Point edits in a nanobody against basigin

The target is an Ig-like domain of human basigin.

Target sequence: GGSVELHCEAVGSPVPEIQWWFEGQGPNDTCSQLWDGARLDRVHIHATYHQHAASTISIDTLVEEDTGTYECRASNDPDRNHLT

Starting nanobody (both chains numbered sequentially): QVQLVESGGGLVQPGGSLRLSCVASGFSSPNIRPLGRGWFRQAPGKEREGLSLIRSSSGGTTSYSDSVKGRFTISRDNAKNTVYLQMNSLKPEDTAVYYCVALLILDGTQEKYWGQGTQVTVSS

Predicted starting complex, target first:
């Protein structure tokens, strides 16, 4: 039990998108993207994209399954970010 | 402005299947950058649970919660601005109000928009 908060910032042109990824314990665990509301709404993600990208992920009520590698990935999409 | 409308809920027997639909409108504004579409549910007396997300990028990468992986499938039809949730092997524990959501950047801030929900009841 407890909570954790992680922060990530990125610069670039255009301002990059931040994604949070999780890889659980074990050499063969697949990476999965975390999203706002995951793990029964224990995972919360905030982000702003004004002059640079900034994002905070928090995880409330920590359990053993939350142990693993948390990655912040920043990317520009120079082709098409919006198709619809 | 941004609107999400769910449909396809109802009463179904255990082991049955149901397909939810979510139609979106209002996403064409130049200050909106879509990130993804997804599904949440909330059962009576329980906390809201995130189920699945499909990203707006051309690759359309999907994510699923462990509680539904292998039974539920998210998909999209970009021509209709519609996202679907195919629910197979339904159990009484799946009874809940199901909401579609849209993740997007509005004027530089990540926002989450919700539909009004559709009831799914799994009962014999």
């Amino acid at each position: 039990g407890g909570s954790v908060e992680l922060h990530c910032e990125a610069v670039g042109s255009p301002v990059p998108e931040i994604q949070w990824w999780f890889e659980g314990q074990g050499p063969n665990d697949t990476c999965s993207q975390l999203w706002d509301g995951a793990r029964l709404d224990r995972v919360h993600i905030h982000a702003t994209y004004h002059q640079h990208a900034a994002s905070t992920i928090s995880i409330d009520t920590l359990v053993e399954e939350d142990t693993g590698t948390y990655e912040c990935r920043a990317s520009n999409d120079p082709d098409r970010n919006h198709l619809t | 402005q941004v609107q999400l409308v769910e449909s396809g809920g109802g009463l179904v027997q255990p082991g049955g299947s149901l397909r939810l639909s979510c139609v979106a409108s209002g996403f064409s504004s130049p200050n909106i950058r879509p990130l993804g579409r997804g599904w949440f549910r909330q059962a009576p007396g329980k906390e809201r649970e995130g189920l699945s997300l499909i990203r707006s990028s051309s690759g359309g990468t999907t994510s699923y919660s462990d509680s539904v992986k292998g039974r539920f499938t998210i998909s999209r039809d970009n021509a209709k601005n519609t996202v679907y949730l195919q629910m197979n092997s339904l159990k009484p524990e799946d009874t809940a109000v199901y909401y579609c959501v849209a993740l997007l950047i509005l004027d530089g801030t990540q926002e989450k928009y919700w539909g009004q929900g559709t009831q799914v009841t799994v009962s014999s």

All structures and outcomes here are computed predictions, not experimental measurements.

1. Introducing S57T into the binder leaves its predicted affinity about the same. S57, in CDR2, has no stable contact with the target, whereas threonine, with its extra methyl group, rests against target D79. Binder R33, R55 and K112 also gain contacts, while binder L35 loses touch with target E17. These changes bring no net benefit, so the starting design remains the current lead.

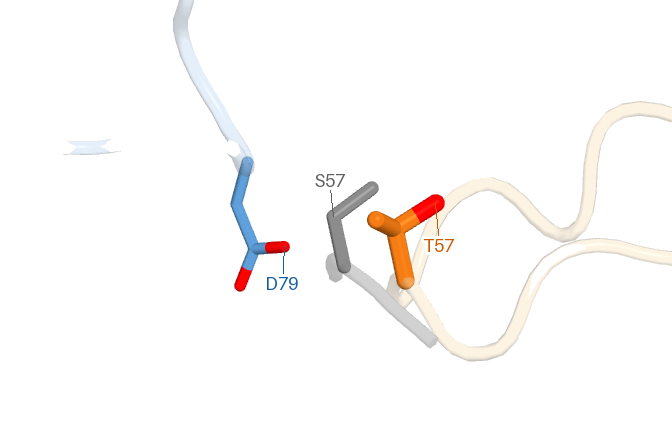
S57T with target D79, showing the old side chain in gray, the new one in orange and the target residue in blue. Here and below, any dashes link polar atoms that lie close in one sampled model; the discussion ignores those that don't recur across predictions.

2. Binding is modelled for P34L, which neither helps nor hurts. The edit replaces a rigid CDR1 proline with a more flexible, hydrophobic leucine. Neither residue makes a lasting contact with the target, which probably explains the indifference. The current lead keeps P34.

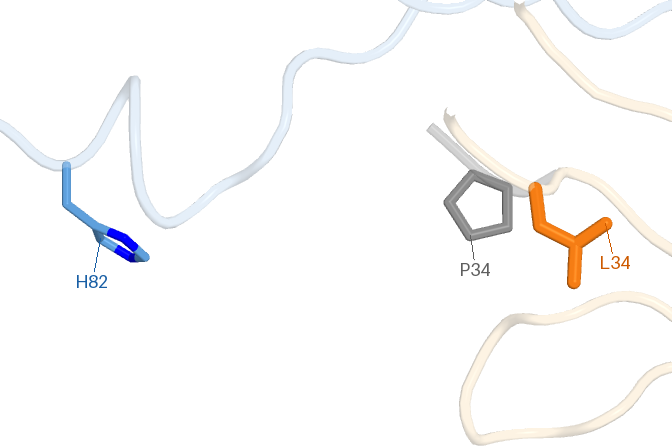
P34L in the binder, shown with target H82.

3. Incorporating T109V is expected to boost affinity slightly. In CDR3, T109 only grazes target A47 and H50, and valine is similarly peripheral, brushing those two and target T48. Swapping a hydroxyl for a methyl keeps the branched shape while removing polarity, but such faint contacts do not establish a reason for the gain. This mutant becomes the current lead.

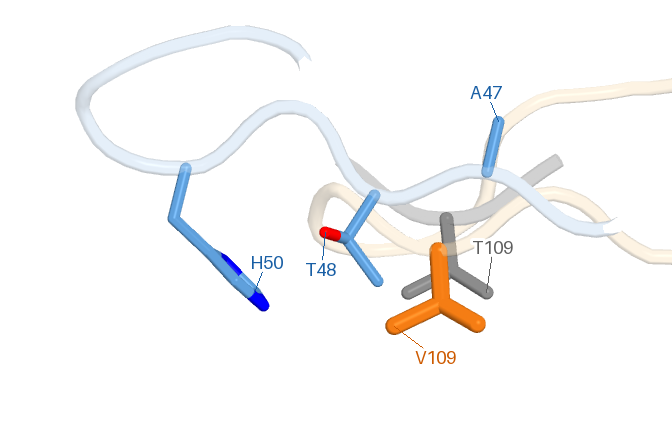
T109V with target A47, T48 and H50.

4. On the V109 background, S57T is predicted to leave binding essentially unchanged. Where serine has no steady partner, threonine lightly touches target D79, R80 and L83. Elsewhere, binder P34 meets target R80 and forms a backbone hydrogen bond with it, and binder R55 hydrogen-bonds to target Q19. Again the extra contacts bring no advantage, and the edit is dropped.

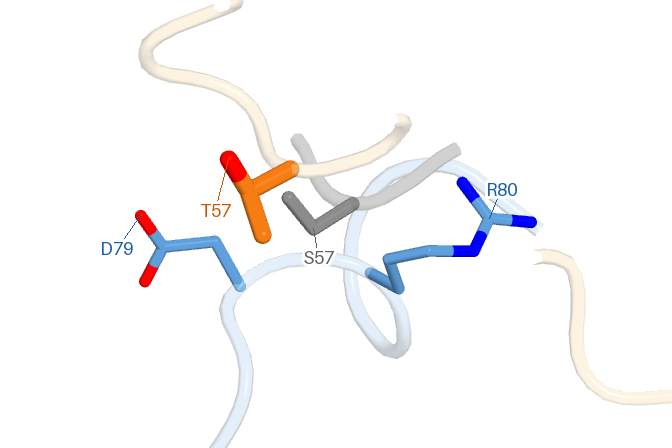
S57T with target D79 and R80.

5. The binder receives P34Y, and the predicted outcome for binding is no real change. Unlike proline, the large tyrosine reaches target H82, and binder R33, R55 and S57 pick up contacts too. However, the salt bridge from binder R48 to target D41 disappears, as does the contact of binder L53 with target W35. The gains and losses may cancel, and P34 stays.

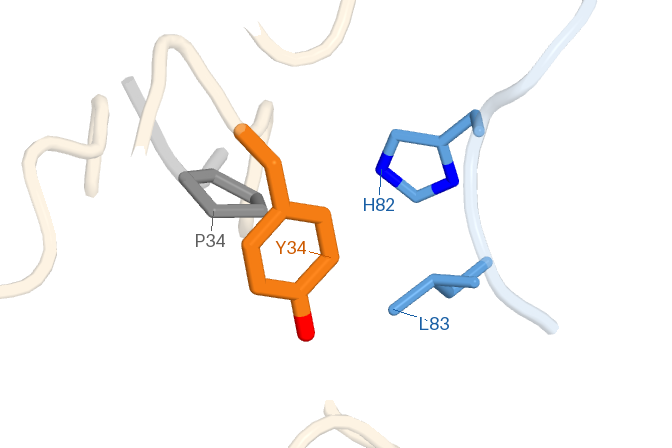
P34Y with target H82 and L83.

6. In this binder, Q110E reduces predicted binding. Q110, in CDR3, lies against target A47 and shares a backbone-to-backbone hydrogen bond with that strand residue. The glutamate mutant has no reliably modelled binding position, so its contacts cannot be read. Glutamate is nearly the same size and could make the same backbone bond, which suggests that the trouble is its charge or the loss of the side-chain amide. Q110 is retained.

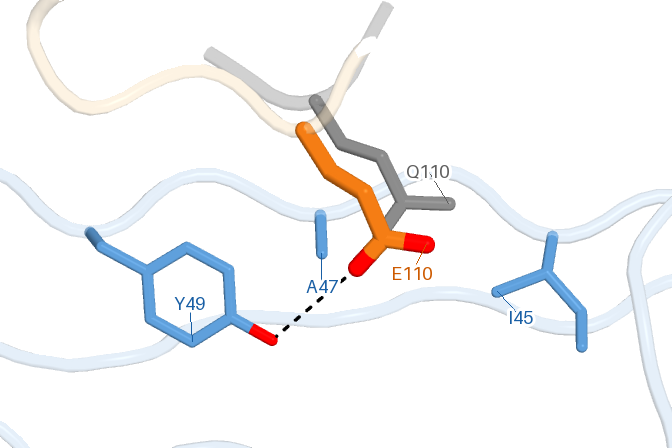
Q110E with target I45, A47 and Y49.

7. Introducing V109L slightly decreases the computed affinity. Valine only skims target A47, T48 and H50, while the longer leucine settles against T48, and binder R33, F40 and E47 gain contacts as well. None of that explains a decline. One possibility is that leucine is less suited to an extended backbone between binder G108 and Q110, which both pair with the target's main chain. The current lead keeps V109.

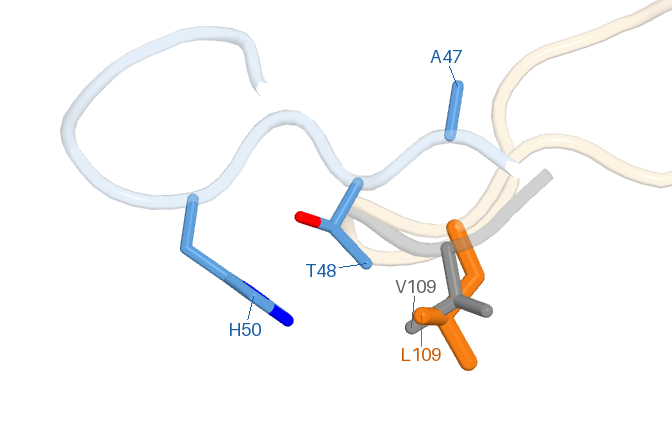
V109L with target A47, T48 and H50.

8. Modelling L103F shows a large gain in predicted binding. L103, in CDR3, has no persistent target contact, but phenylalanine presses against target W35 and D36. Its broad aromatic ring plausibly fills space beside this loop that leucine cannot. The binder also shifts on the target: binder F40 leaves target W35, binder R48 loses its salt bridge to target D41, and binder E47 approaches the like charge of D41. Despite these apparent costs, T109V/L103F becomes the current lead.

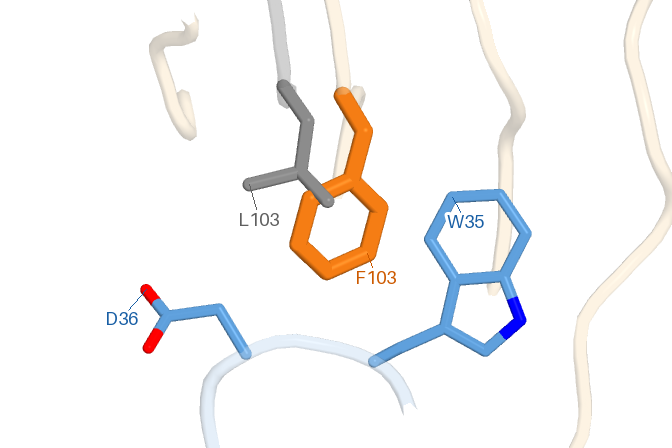
L103F with target W35 and D36.

9. Incorporating G36A is predicted to raise affinity a little. This CDR1 glycine hardly reaches target W35, whereas alanine's methyl group sits against it. The small hydrophobic addition may improve the fit around the tryptophan, and alanine also restricts backbone flexibility. Binder Q110 gains a hydrogen bond to target Y49, while binder R33 loses its salt bridge to target E17. The current lead is now T109V/L103F/G36A.

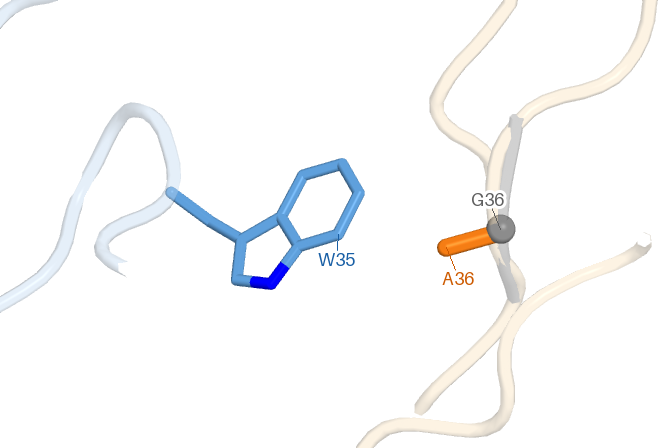
G36A with target W35.

10. In the computational screen, R55Y is predicted to weaken binding severely. In the current lead, this CDR2 arginine hydrogen-bonds to target Q19 and Q33, lies against W35 and forms a salt bridge with D79. Tyrosine still touches target Q33 and W35, and hydrogen-bonds to W35, but gives up the salt bridge and the bonds to the glutamines. Binder Q110 also loses its bond to target Y49. Binder R33 takes over the pairing with target D79 without rescuing the mutant, so arginine's combination of reach, charge and hydrogen-bond donors seems to matter at position 55. R55 stays.

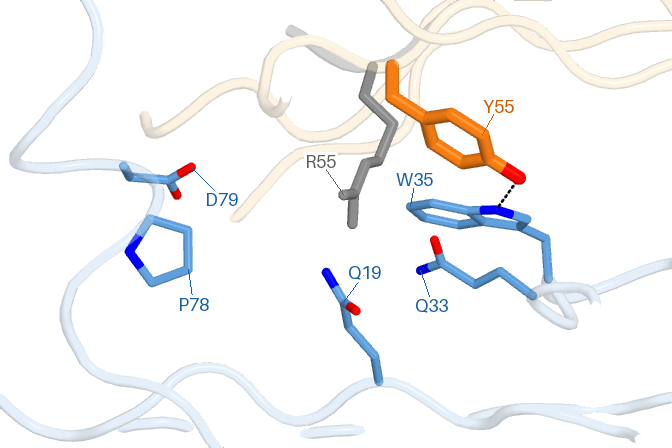
R55Y with target Q19, Q33, W35, P78 and D79.

11. The edit L35K is made, and the predicted outcome for binding is a decline. Binder L35, in CDR1, now rests on target W35. Lysine keeps that contact and adds a salt bridge to target E17, but binder E47 leaves target L40, and the hydrogen bonds from binder R55 to target Q33 and binder Q110 to target Y49 are lost. The new ion pair may not repay those losses or the cost of putting a charge beside the tryptophan. The edit is not kept.

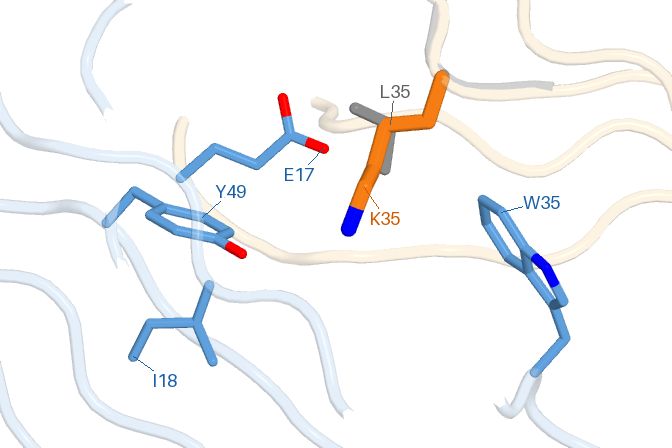
L35K with target E17, I18, W35 and Y49.

12. In this binder, L35N sharply reduces modelled binding. The polar asparagine gives up leucine's contact with target W35 and only brushes target E17. Binder R55 also moves off target Q19 and W35 and pairs with E17, while binder E49 loses target L40. Taken with the lysine result, this suggests that position 35 needs a hydrophobic side chain against the tryptophan. The current lead retains L35.

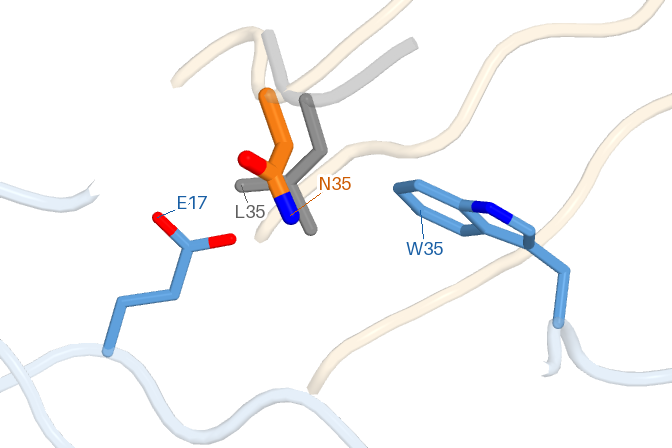
L35N with target E17 and W35.

13. Introducing V109T, which restores the starting residue, leaves predicted affinity about where it is. Both side chains make only glancing contact with target A47, T48 and H50. Binder R55 trades target Q19 and W35 for W21, and binder E47 loses target L40, with no evident penalty. Valine's slight earlier advantage is therefore not apparent on this background, though V109 stays in the current lead.

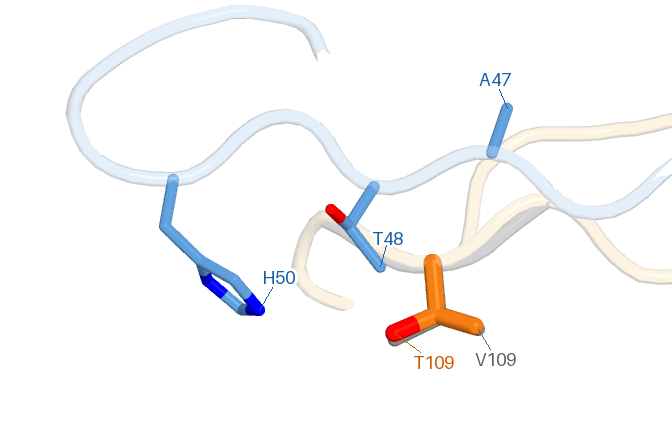
V109T with target A47, T48 and H50.

14. Binding is computed for V109Y, which makes little difference. Tyrosine lies against target T48 and H50, which valine only grazes. Binder R33 and R55 both form salt bridges with target E17, while R55 loses target Q19 and W35. Position 109 appears to have room for a large ring but to gain nothing from it, so the edit is not carried forward.

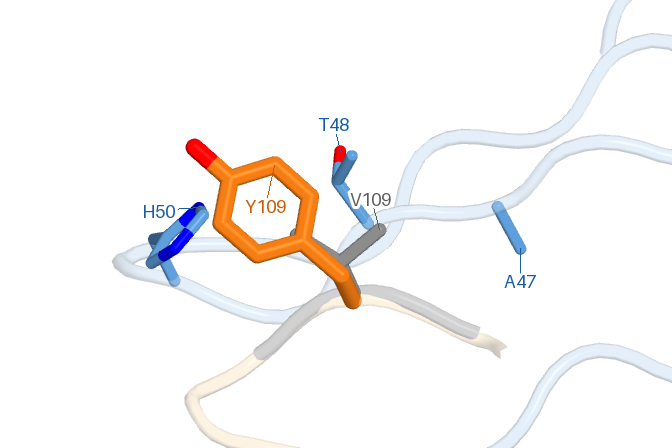
V109Y with target A47, T48 and H50.

15. Incorporating the reversion F103L is expected to reduce affinity greatly. On this background leucine does reach target W35, but it lacks phenylalanine's contact with target D36. Binder L35 also comes away from target W35, and binder R33 ends up near the like charge of target R80. The result supports the idea that the ring helps organize the surrounding interface, and F103 is kept.

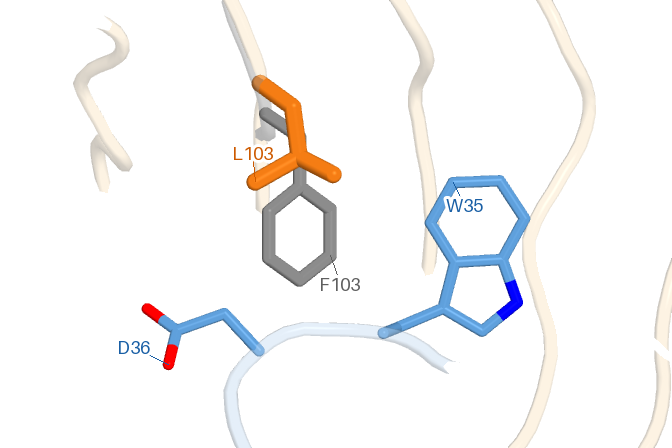
F103L with target W35 and D36.

16. In the screen, F103G is predicted to weaken binding drastically. Glycine removes the entire side chain that covers target W35 and D36, and the mutant cannot be placed on the target with confidence. As with leucine, loss of the aromatic surface is the likely cause, perhaps compounded by a looser CDR3. The current lead is unchanged.

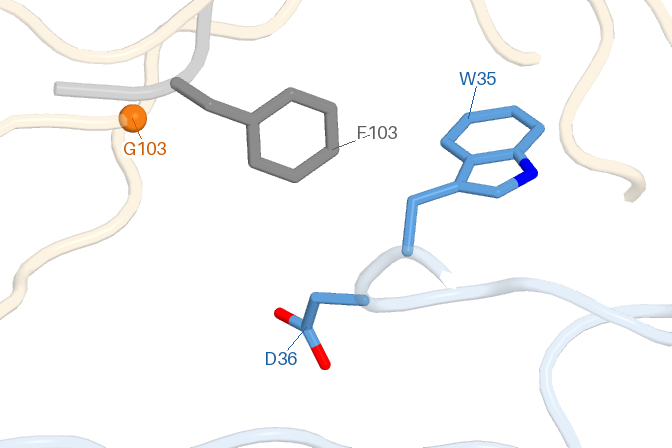
F103G with target W35 and D36.

The best design overall is G36A/L103F/T109V. It is predicted to bind far better than the starting nanobody, although confidence in its modelled interface is only moderate.

Final sequence: QVQLVESGGGLVQPGGSLRLSCVASGFSSPNIRPLARGWFRQAPGKEREGLSLIRSSSGGTTSYSDSVKGRFTISRDNAKNTVYLQMNSLKPEDTAVYYCVAFLILDGVQEKYWGQGTQVTVSS

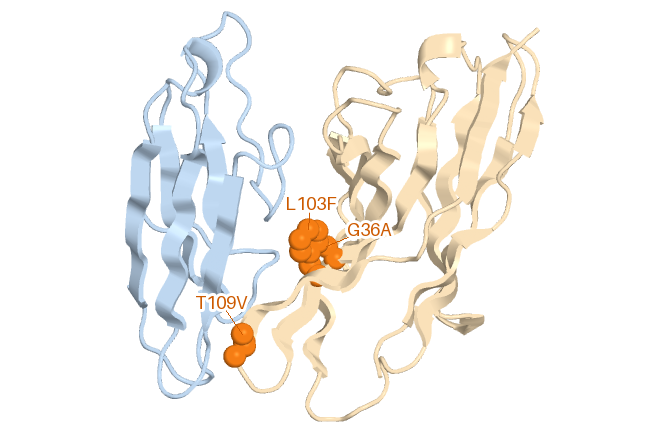
The whole final complex, with the target in pale blue, the binder in pale orange and the side chains of G36A/L103F/T109V as orange spheres.

For this target, the predictions chiefly favor a close, hydrophobic fit around target W35. That means an aromatic ring at binder position 103, leucine at 35 and, for a smaller gain, alanine at 36, with binder L53 alongside. They also favor arginine at binder position 55, which in the final model touches the same tryptophan while engaging target Q19, Q33 and D79.

Nearby, binder G108 and Q110 pair with the backbone of target Y49 and A47, and neutral glutamine is preferred to glutamate at 110. Binder I105 against target Y49, binder K112 paired with target D36, and the framework contacts with target G37 and L40 also appear in the model, but no edit tests them directly. Binder positions 34, 57 and 109 make little difference among the residues tried.

The predictions argue against leucine or glycine at 103, a polar or charged residue at 35, tyrosine at 55 and a negative charge at 110. They also give little reason to chase extra contacts at the rim, especially at the expense of the fit around target W35.